The nanobody covered a largely helical surface of an Hpt domain-containing protein from Oscillibacter sp., where hydrophobic side chains lie among charged and polar ones. All structures and binding outcomes described here came from computation, and none was measured.

Target sequence: MTLDQFYRAVGGTAAEAAPRLGGADHALRFLRLFPLDDSFPQLSEALGRGDVQTAFRAAHTLKGVAANLGLERLRALASDMTECLRRGDLSGAQARLAETETAYRRVLAALEELK

Starting nanobody: EVQLVESGGGLVQPGGSLRLSCAASGRTSSIKAMGWFRQAPGKGRELVASILVIDDYTYYPDSVEGRFTISRDNAKRMVYLQMNSLRAEDTAVYYCAASKTHLLPAGDNYWGQGTQVTVSS

The two are predicted to dock like this:
Amino acid sequence: MTLDQFYRAVGGTAAEAAPRLGGADHALRFLRLFPLDDSFPQLSEALGRGDVQTAFRAAHTLKGVAANLGLERLRALASDMTECLRRGDLSGAQARLAETETAYRRVLAALEELK
Amino acid sequence: EVQLVESGGGLVQPGGSLRLSCAASGRTSSIKAMGWFRQAPGKGRELVASILVIDDYTYYPDSVEGRFTISRDNAKRMVYLQMNSLRAEDTAVYYCAASKTHLLPAGDNYWGQGTQVTVSS
Repeated sequence: MTLDQFYRAVGGTAAEAAPRLGGADHALRFLRLFPLDDSFPQLSEALGRGDVQTAFRAAHTLKGVAANLGLERLRALASDMTECLRRGDLSGAQARLAETETAYRRVLAALEELK
Repeated sequence: EVQLVESGGGLVQPGGSLRLSCAASGRTSSIKAMGWFRQAPGKGRELVASILVIDDYTYYPDSVEGRFTISRDNAKRMVYLQMNSLRAEDTAVYYCAASKTHLLPAGDNYWGQGTQVTVSS
């Protein structure tokens, strides 16, 4: 799977990420570190226990990581959850978790096929 | 909370060298990446070097590759930037940065106050 095929599969764009990260080779290196990022697991866990403050910080971090990597679909979903949690809307964030998890797991699966 | 304090900036001639230091203090155990950014007048802040805590992987953009070297001393909680073969275009304020993610820049980062590097005849 090429870098362009990867971004199409996950709903993102190499054009925004690669220049910011110093080219395609460097973008690939940082993408391969994404599975080590704890933001989504922390978000899911905090929402499961109703911890709005921890969930907010996790969602905000996930949004930032996704933005820097050009993962636009995941960034947008994380951004929506961040805004729910900013206003204390736990139910709104919980309602968005399944779709965000699907996007997150698509990124992880696509990364396993990325050369 | 993490505090970062840079030192080692100054005036240097083209072709010269400088070594920047960054002392980290506070709750540094959660830091997963550290690095150096620079900001020239009228330009945005750009990454010039990063190092991962997990495996000491280093990364440099093409503009400084082969000239700059990042290293760290975990016991002293220090990060260094060795800058060689300096050029006028390297003139900038240099900032130490740290992140709780494996990616710089991402999420909320910690920043030092900056140290000026000026490369001029």

Numbering runs sequentially along each chain, without an antibody scheme. Initially, the binder's CDR1 formed a salt bridge to target Asp38, CDR2 lay against His26 and Arg29, and CDR3 reached Phe30, Leu33, Leu36, Val65 and Leu69. Each trial mutated the incumbent, the best binder up to that point, and was compared with it.

Trial 1, K32N/Y59T/H102L, altered all three loops. Binder Lys32 had paired with target Asp38, Tyr59 had rested on His26, and His102 on Leu33 and Leu36. The modelled interface deteriorated, and no reliable pose emerged. Losing the salt bridge may have mattered, but the mutations could not be separated.

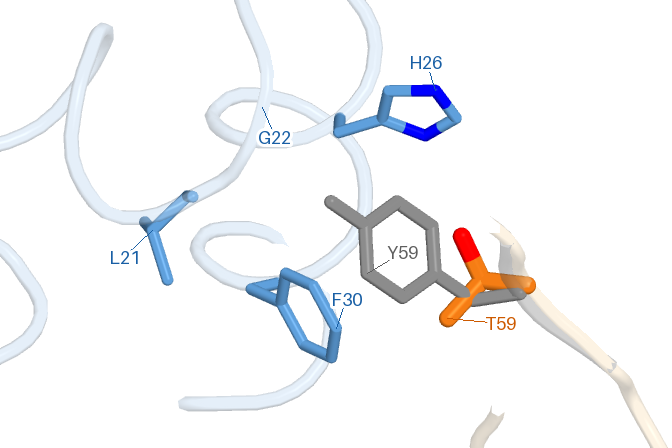
Y59T laid onto the earlier pose near target His26 and Phe30, with the old side chain gray, the new one orange and target residues blue. Only one of the repeated predictions is pictured each time, with dashes for its possible hydrogen bonds; the discussion ignores those that don't recur across predictions.

Trial 2 was I31T/T101S. In the binder, Ile31 of CDR1 had no consistent partner, while Thr101 of CDR3 touched target Val65. The modelled interaction got weaker, leaving the placement uncertain. Serine lacks threonine's methyl group, a possible loss beside valine, although I31T could also have contributed.

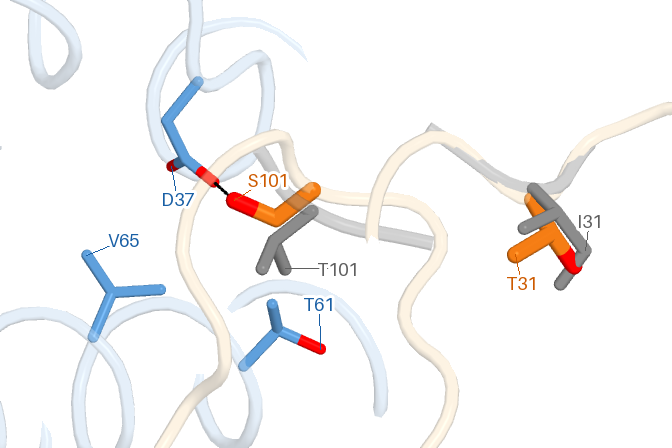
I31T/T101S with target Asp37, Thr61 and Val65.

In trial 3, T101W alone replaced that same neighbor of target Val65. It was predicted to diminish binding, again without a dependable pose. The indole may have been too bulky for this spot.

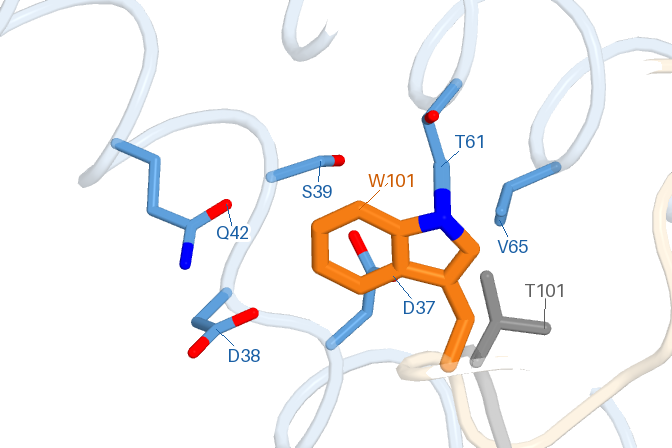
T101W with target Asp37, Thr61 and Val65.

Trial 4, Y57E/D108T, changed binder Tyr57, which lay against target Arg29, and Asp108, which grazed His60. The modelled interface deteriorated and the binder found no convincing position. Glutamate could in principle pair with arginine, but this double mutation gave no support for the exchange.

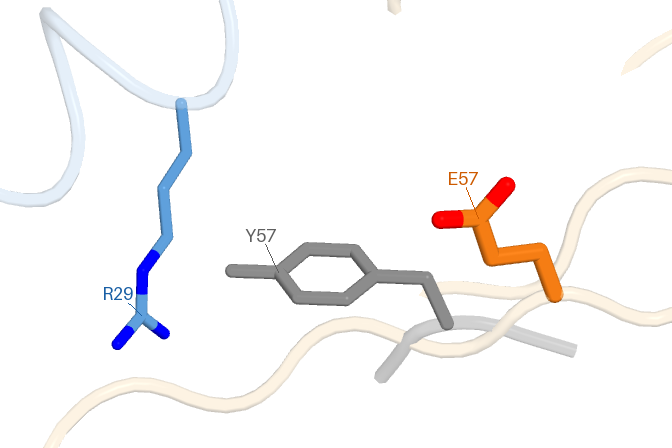
Y57E with target Arg29.

Trial 5 made Y59L in CDR2, where the tyrosine had contacted target His26. The modelled interaction got stronger, and this became the incumbent. Leucine reached Leu21, His26 and Phe30, while binder Leu52 and Tyr57 gained contact with Phe30, and Tyr57 with His26 too. In this setting, leucine apparently let the loop settle against the target's phenyl ring.

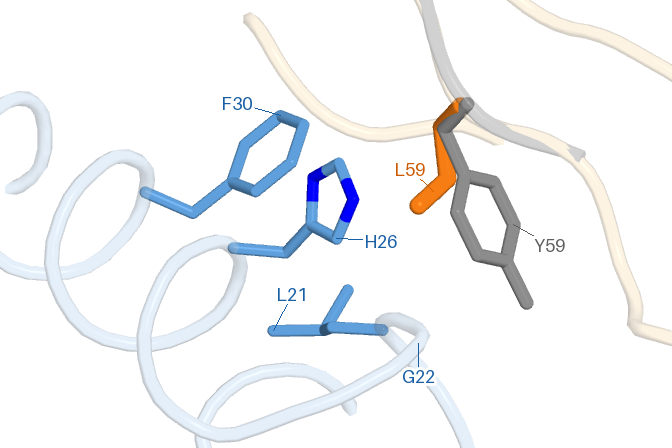
Y59L near target Leu21, His26 and Phe30, with the old binder laid onto the new pose.

Trial 6, P105V, replaced a CDR3 proline involved in a backbone hydrogen bond to target Asn68. The modelled interface improved, so the mutation was kept. Valine packed against Asn68 and binder His102 gained Phe30, though Leu59 left target Leu21 and Leu103 left Asn68. Removing proline's constraint may have allowed a better loop fit.

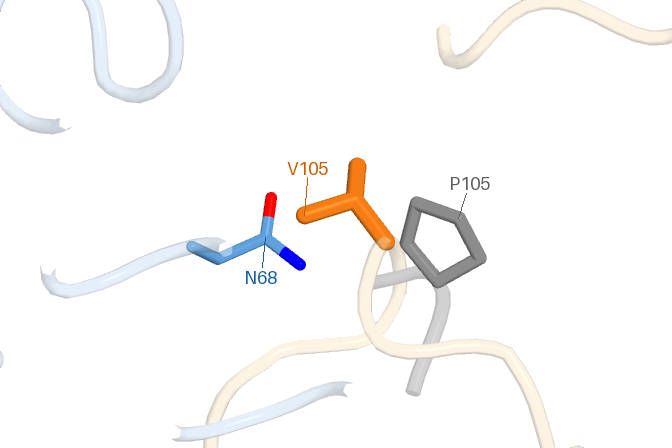
P105V with target Asn68.

Trial 7 introduced H102W, where the binder's histidine now touched target Phe30, Leu33 and Leu36. This was predicted to diminish binding sharply, and no trustworthy pose remained. The larger ring presumably did not fit with the surrounding loops as they stood.

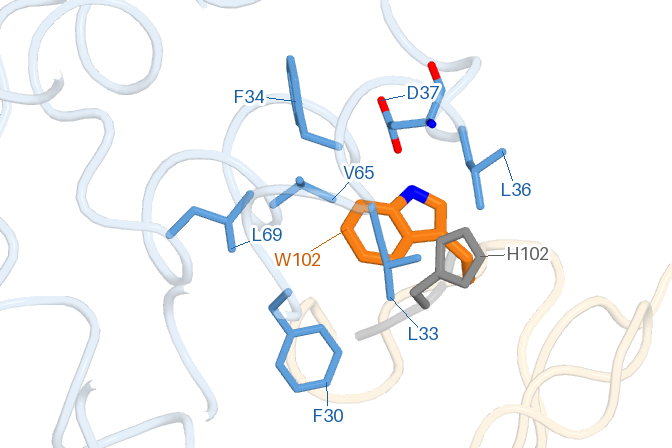
H102W with target Phe30, Leu33, Leu36 and Asp37.

Trial 8, L103P, changed the next CDR3 residue, which sat against target Phe30, Val65 and Leu69. The modelled interaction got much weaker. The binder shifted, placing proline against Leu21, Phe30 and Asn68. Binder His102 lost Phe30, and Ala106 lost Gly64 and Val65, suggesting that proline had displaced its loop neighbors.

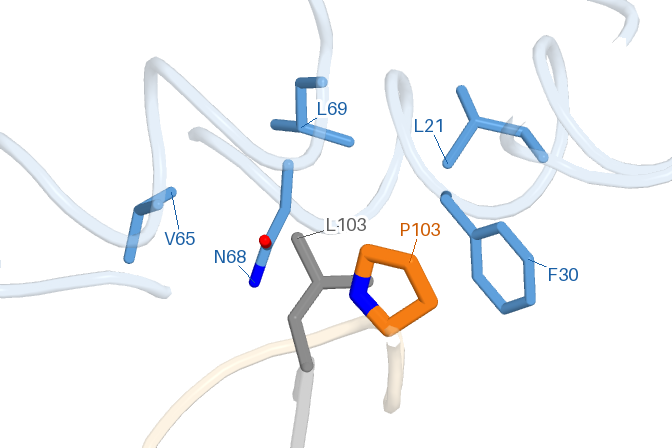
L103P with target Leu21, Phe30, Asn68 and Leu69.

Trial 9 combined L59V/L103I/A106P. Binder Leu59 had covered target His26 and Phe30; Leu103 had met Phe30, Val65 and Leu69; and Ala106 had touched Gly64 and Val65. The modelled interface deteriorated. Val59 retained its partners and Ile103 traded Val65 for Leu21 and Asn68, but Pro106 had no lasting contact and His102 lost Phe30. Those losses plausibly outweighed the gains, though no mutation was isolated.

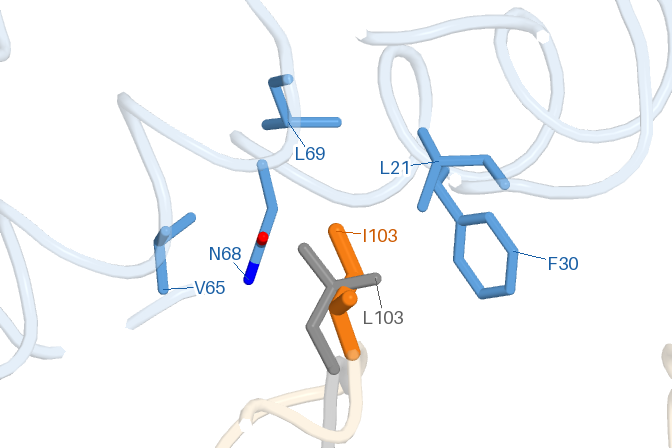
L103I with target Leu21, Phe30, Val65 and Leu69.

In trial 10, L59N put an amide where the binder's leucine had spanned target His26 and Phe30. The mutation was predicted to diminish binding. Asparagine kept only His26, and binder His102 also lost Phe30. A small polar group was probably a poor cover for that ring.

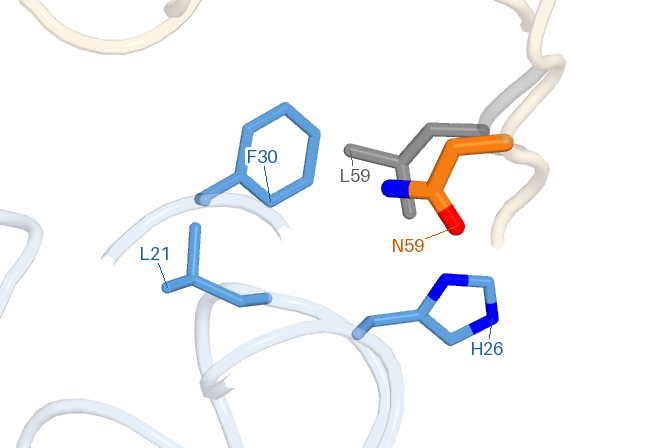
L59N with target Leu21, His26 and Phe30.

Trial 11 was L52H/H102W/L103P. All three binder residues had touched target Phe30, with His102 also on Leu33 and Leu36, and Leu103 on Val65 and Leu69. The modelled interface improved, giving a new incumbent in a shifted pose. His52 stayed on Phe30. Trp102 spread across Phe30, Leu33, Phe34, Asp37, Val65 and Leu69, and hydrogen-bonded to Asp37. Pro103 met Leu21, Phe30 and Leu69, and both CDR3 residues made backbone hydrogen bonds with Asn68.

Binder Ile54 also gained target Leu33, Leu36 and Asp37, while Tyr57 left His26 and the salt bridges from binder Lys32 to Asp38 and Asp55 to Arg29 disappeared. H102W and L103P had each done badly alone, so the benefit depended on the combination. Proline may have shaped the loop to seat the indole; the contribution of L52H remained unresolved.

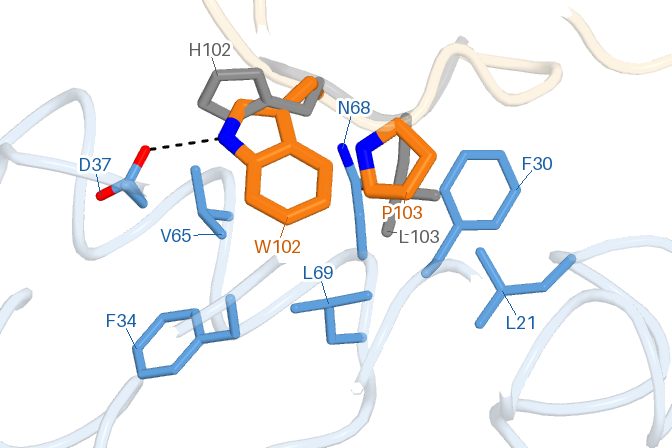
H102W/L103P near target Phe30, Phe34, Asp37 and Asn68, with the old binder laid onto the new pose.

Trial 12, D55L, replaced a CDR2 aspartate lying against target Leu33 and Leu36. The modelled interaction got far weaker. Leucine held only Leu36, binder Ile54 lost both target leucines, and His52 lost Phe30. Despite the hydrophobic partners, a small polar residue may have been needed to maintain the loop's shape.

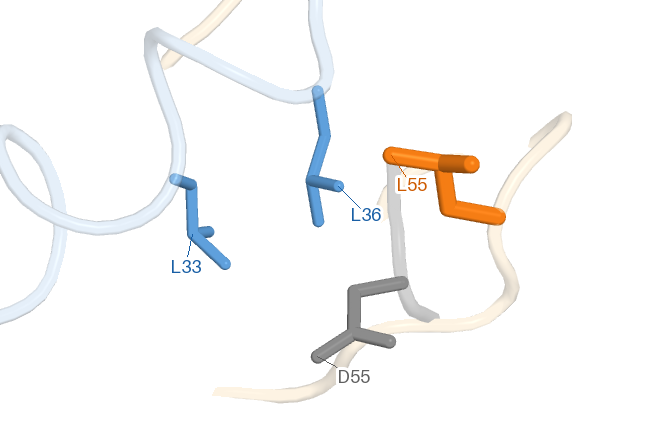
D55L with target Leu33 and Leu36.

Trial 13 made D55N at that same position beside target Leu33 and Leu36. Predicted binding was essentially unchanged, and the incumbent stayed. Asparagine touched only Leu33, with no losses elsewhere, suggesting that size and polarity mattered more than charge.

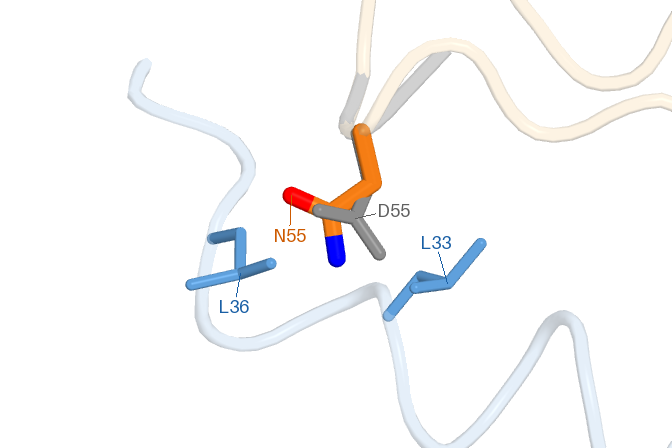
D55N with target Leu33 and Leu36.

Trial 14, L59F/K100Q, changed the binder leucine on target His26 and Phe30 and a CDR3 lysine that brushed Thr61. The pair was predicted to boost binding and was carried forward. Both positions kept their partners, while binder Tyr57 lost Arg29. Aromatic packing may have helped, but the contacts neither explained the gain nor assigned it to one mutation.

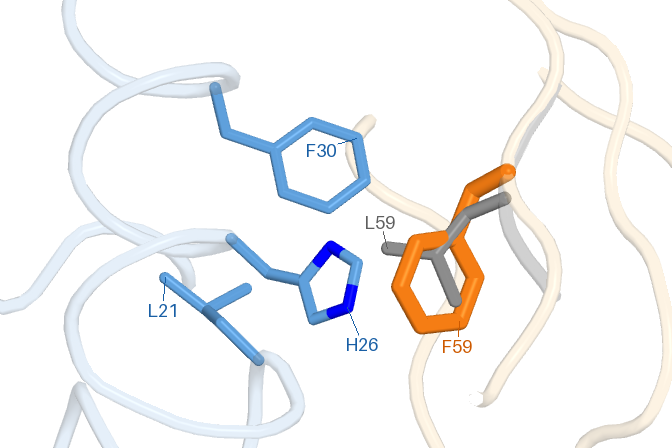
L59F with target Leu21, His26 and Phe30.

Trial 15 was D55F/Y57F. Binder Asp55 now touched target Leu36, and Tyr57 lay on Phe30 and Leu33. The modelled interface deteriorated badly. Phe55 scarcely reached Leu36, Phe57 kept only Leu33, and His52 and Ile54 lost the same contacts as with D55L. That resemblance pointed toward position 55, without clearing Y57F.

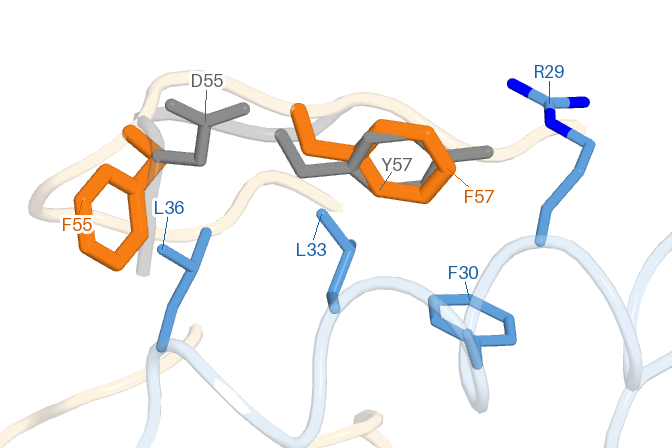
D55F/Y57F with target Arg29, Phe30, Leu33 and Leu36.

In trial 16, F59Y added a hydroxyl to the binder ring on target His26 and Phe30. The modelled interaction got stronger, and this became the incumbent. Tyrosine extended to Gly22, and binder Tyr57 regained Arg29. The starting residue had thus returned, probably suiting the shifted pose better than the original one.

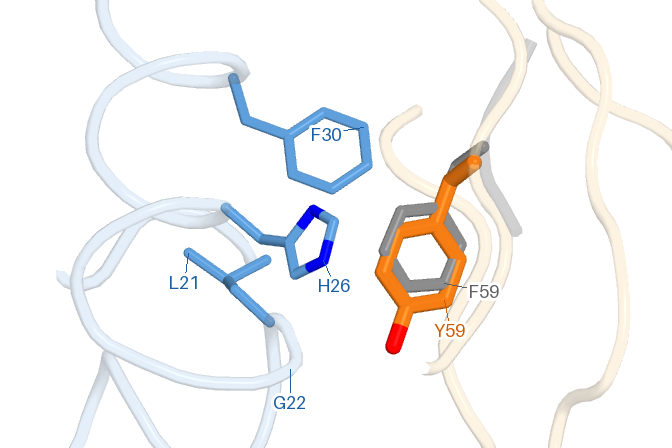
F59Y with target Gly22, His26 and Phe30.

Trial 17, Y59W, enlarged the binder ring spanning target Gly22, His26 and Phe30. It was predicted to diminish binding. Tryptophan retained His26 and Phe30 and hydrogen-bonded to His26, but lost Gly22. Its shape seemingly fitted less well, despite the added bond.

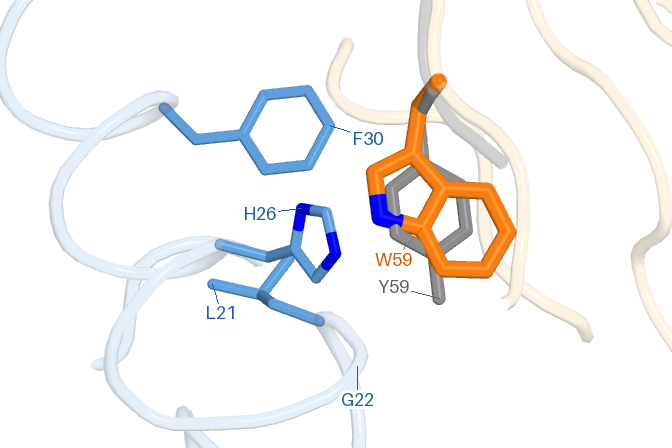
Y59W with target Gly22, His26 and Phe30.

Trial 18, I54L/D55I/Y57F, altered CDR2. Binder Ile54 had touched target Leu33, Leu36 and Asp37; Asp55 had met Leu36; and Tyr57 had covered Arg29, Phe30 and Leu33. The modelled interface deteriorated severely. Leu54 had no stable partner, Ile55 kept Leu36, and Phe57 lost Arg29. Binder His52 and Trp102 both left Phe30, and Tyr59 lost Gly22 while gaining a hydrogen bond to His26. The mutations together probably disturbed the packing of both loops.

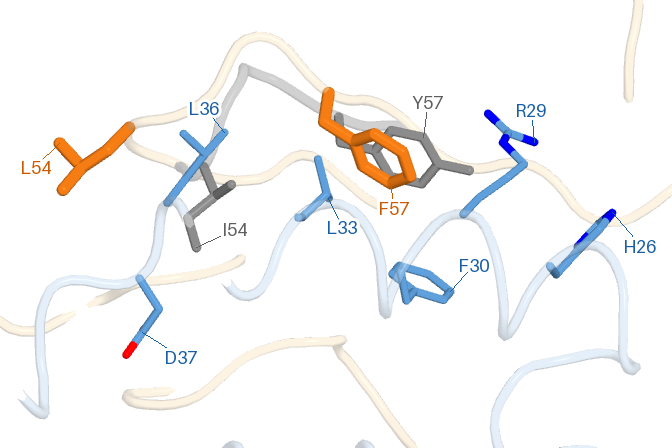
I54L/Y57F with target Arg29, Phe30, Leu33 and Leu36.

The best design overall came from trial 16 and carried L52H/K100Q/H102W/L103P/P105V. Its modelled interface was far better than the starting one and was predicted with confidence.

Final nanobody: EVQLVESGGGLVQPGGSLRLSCAASGRTSSIKAMGWFRQAPGKGRELVASIHVIDDYTYYPDSVEGRFTISRDNAKRMVYLQMNSLRAEDTAVYYCAASQTWPLVAGDNYWGQGTQVTVSS

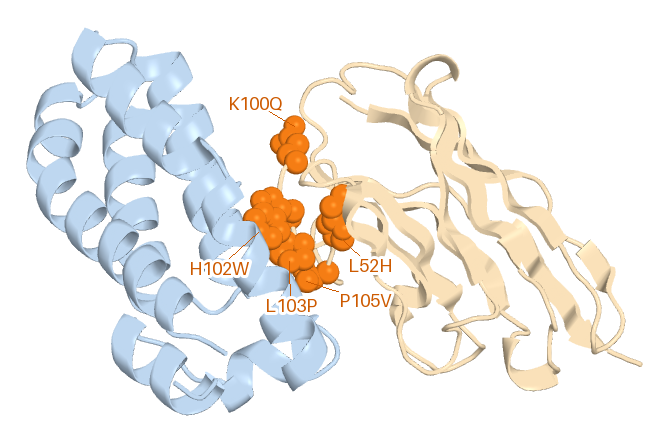
The final complex, with the target pale blue, the binder pale orange and side chains that differ from the start as orange spheres.

The predictions favored a binder that surrounded target Phe30, here with His52, Tyr57, Tyr59, Trp102 and Pro103. In CDR3, they favored a large indole at 102, covering the hydrophobic patch and bonding to target Asp37, together with proline at 103 and histidine at 52. Valine at 105 lay against target Arg20 and Asn68, and the compact Thr101 touched Gly64 and hydrogen-bonded to the Val65 backbone.

In CDR2, they favored tyrosine at 59 in the final pose, aspartate or asparagine at 55, and keeping Ile54 and Tyr57 against target Leu33, although those last two were never changed alone. They disfavored hydrophobic residues at 55, asparagine or tryptophan at 59, tryptophan at 101 in the starting pose, and introducing either H102W or L103P by itself.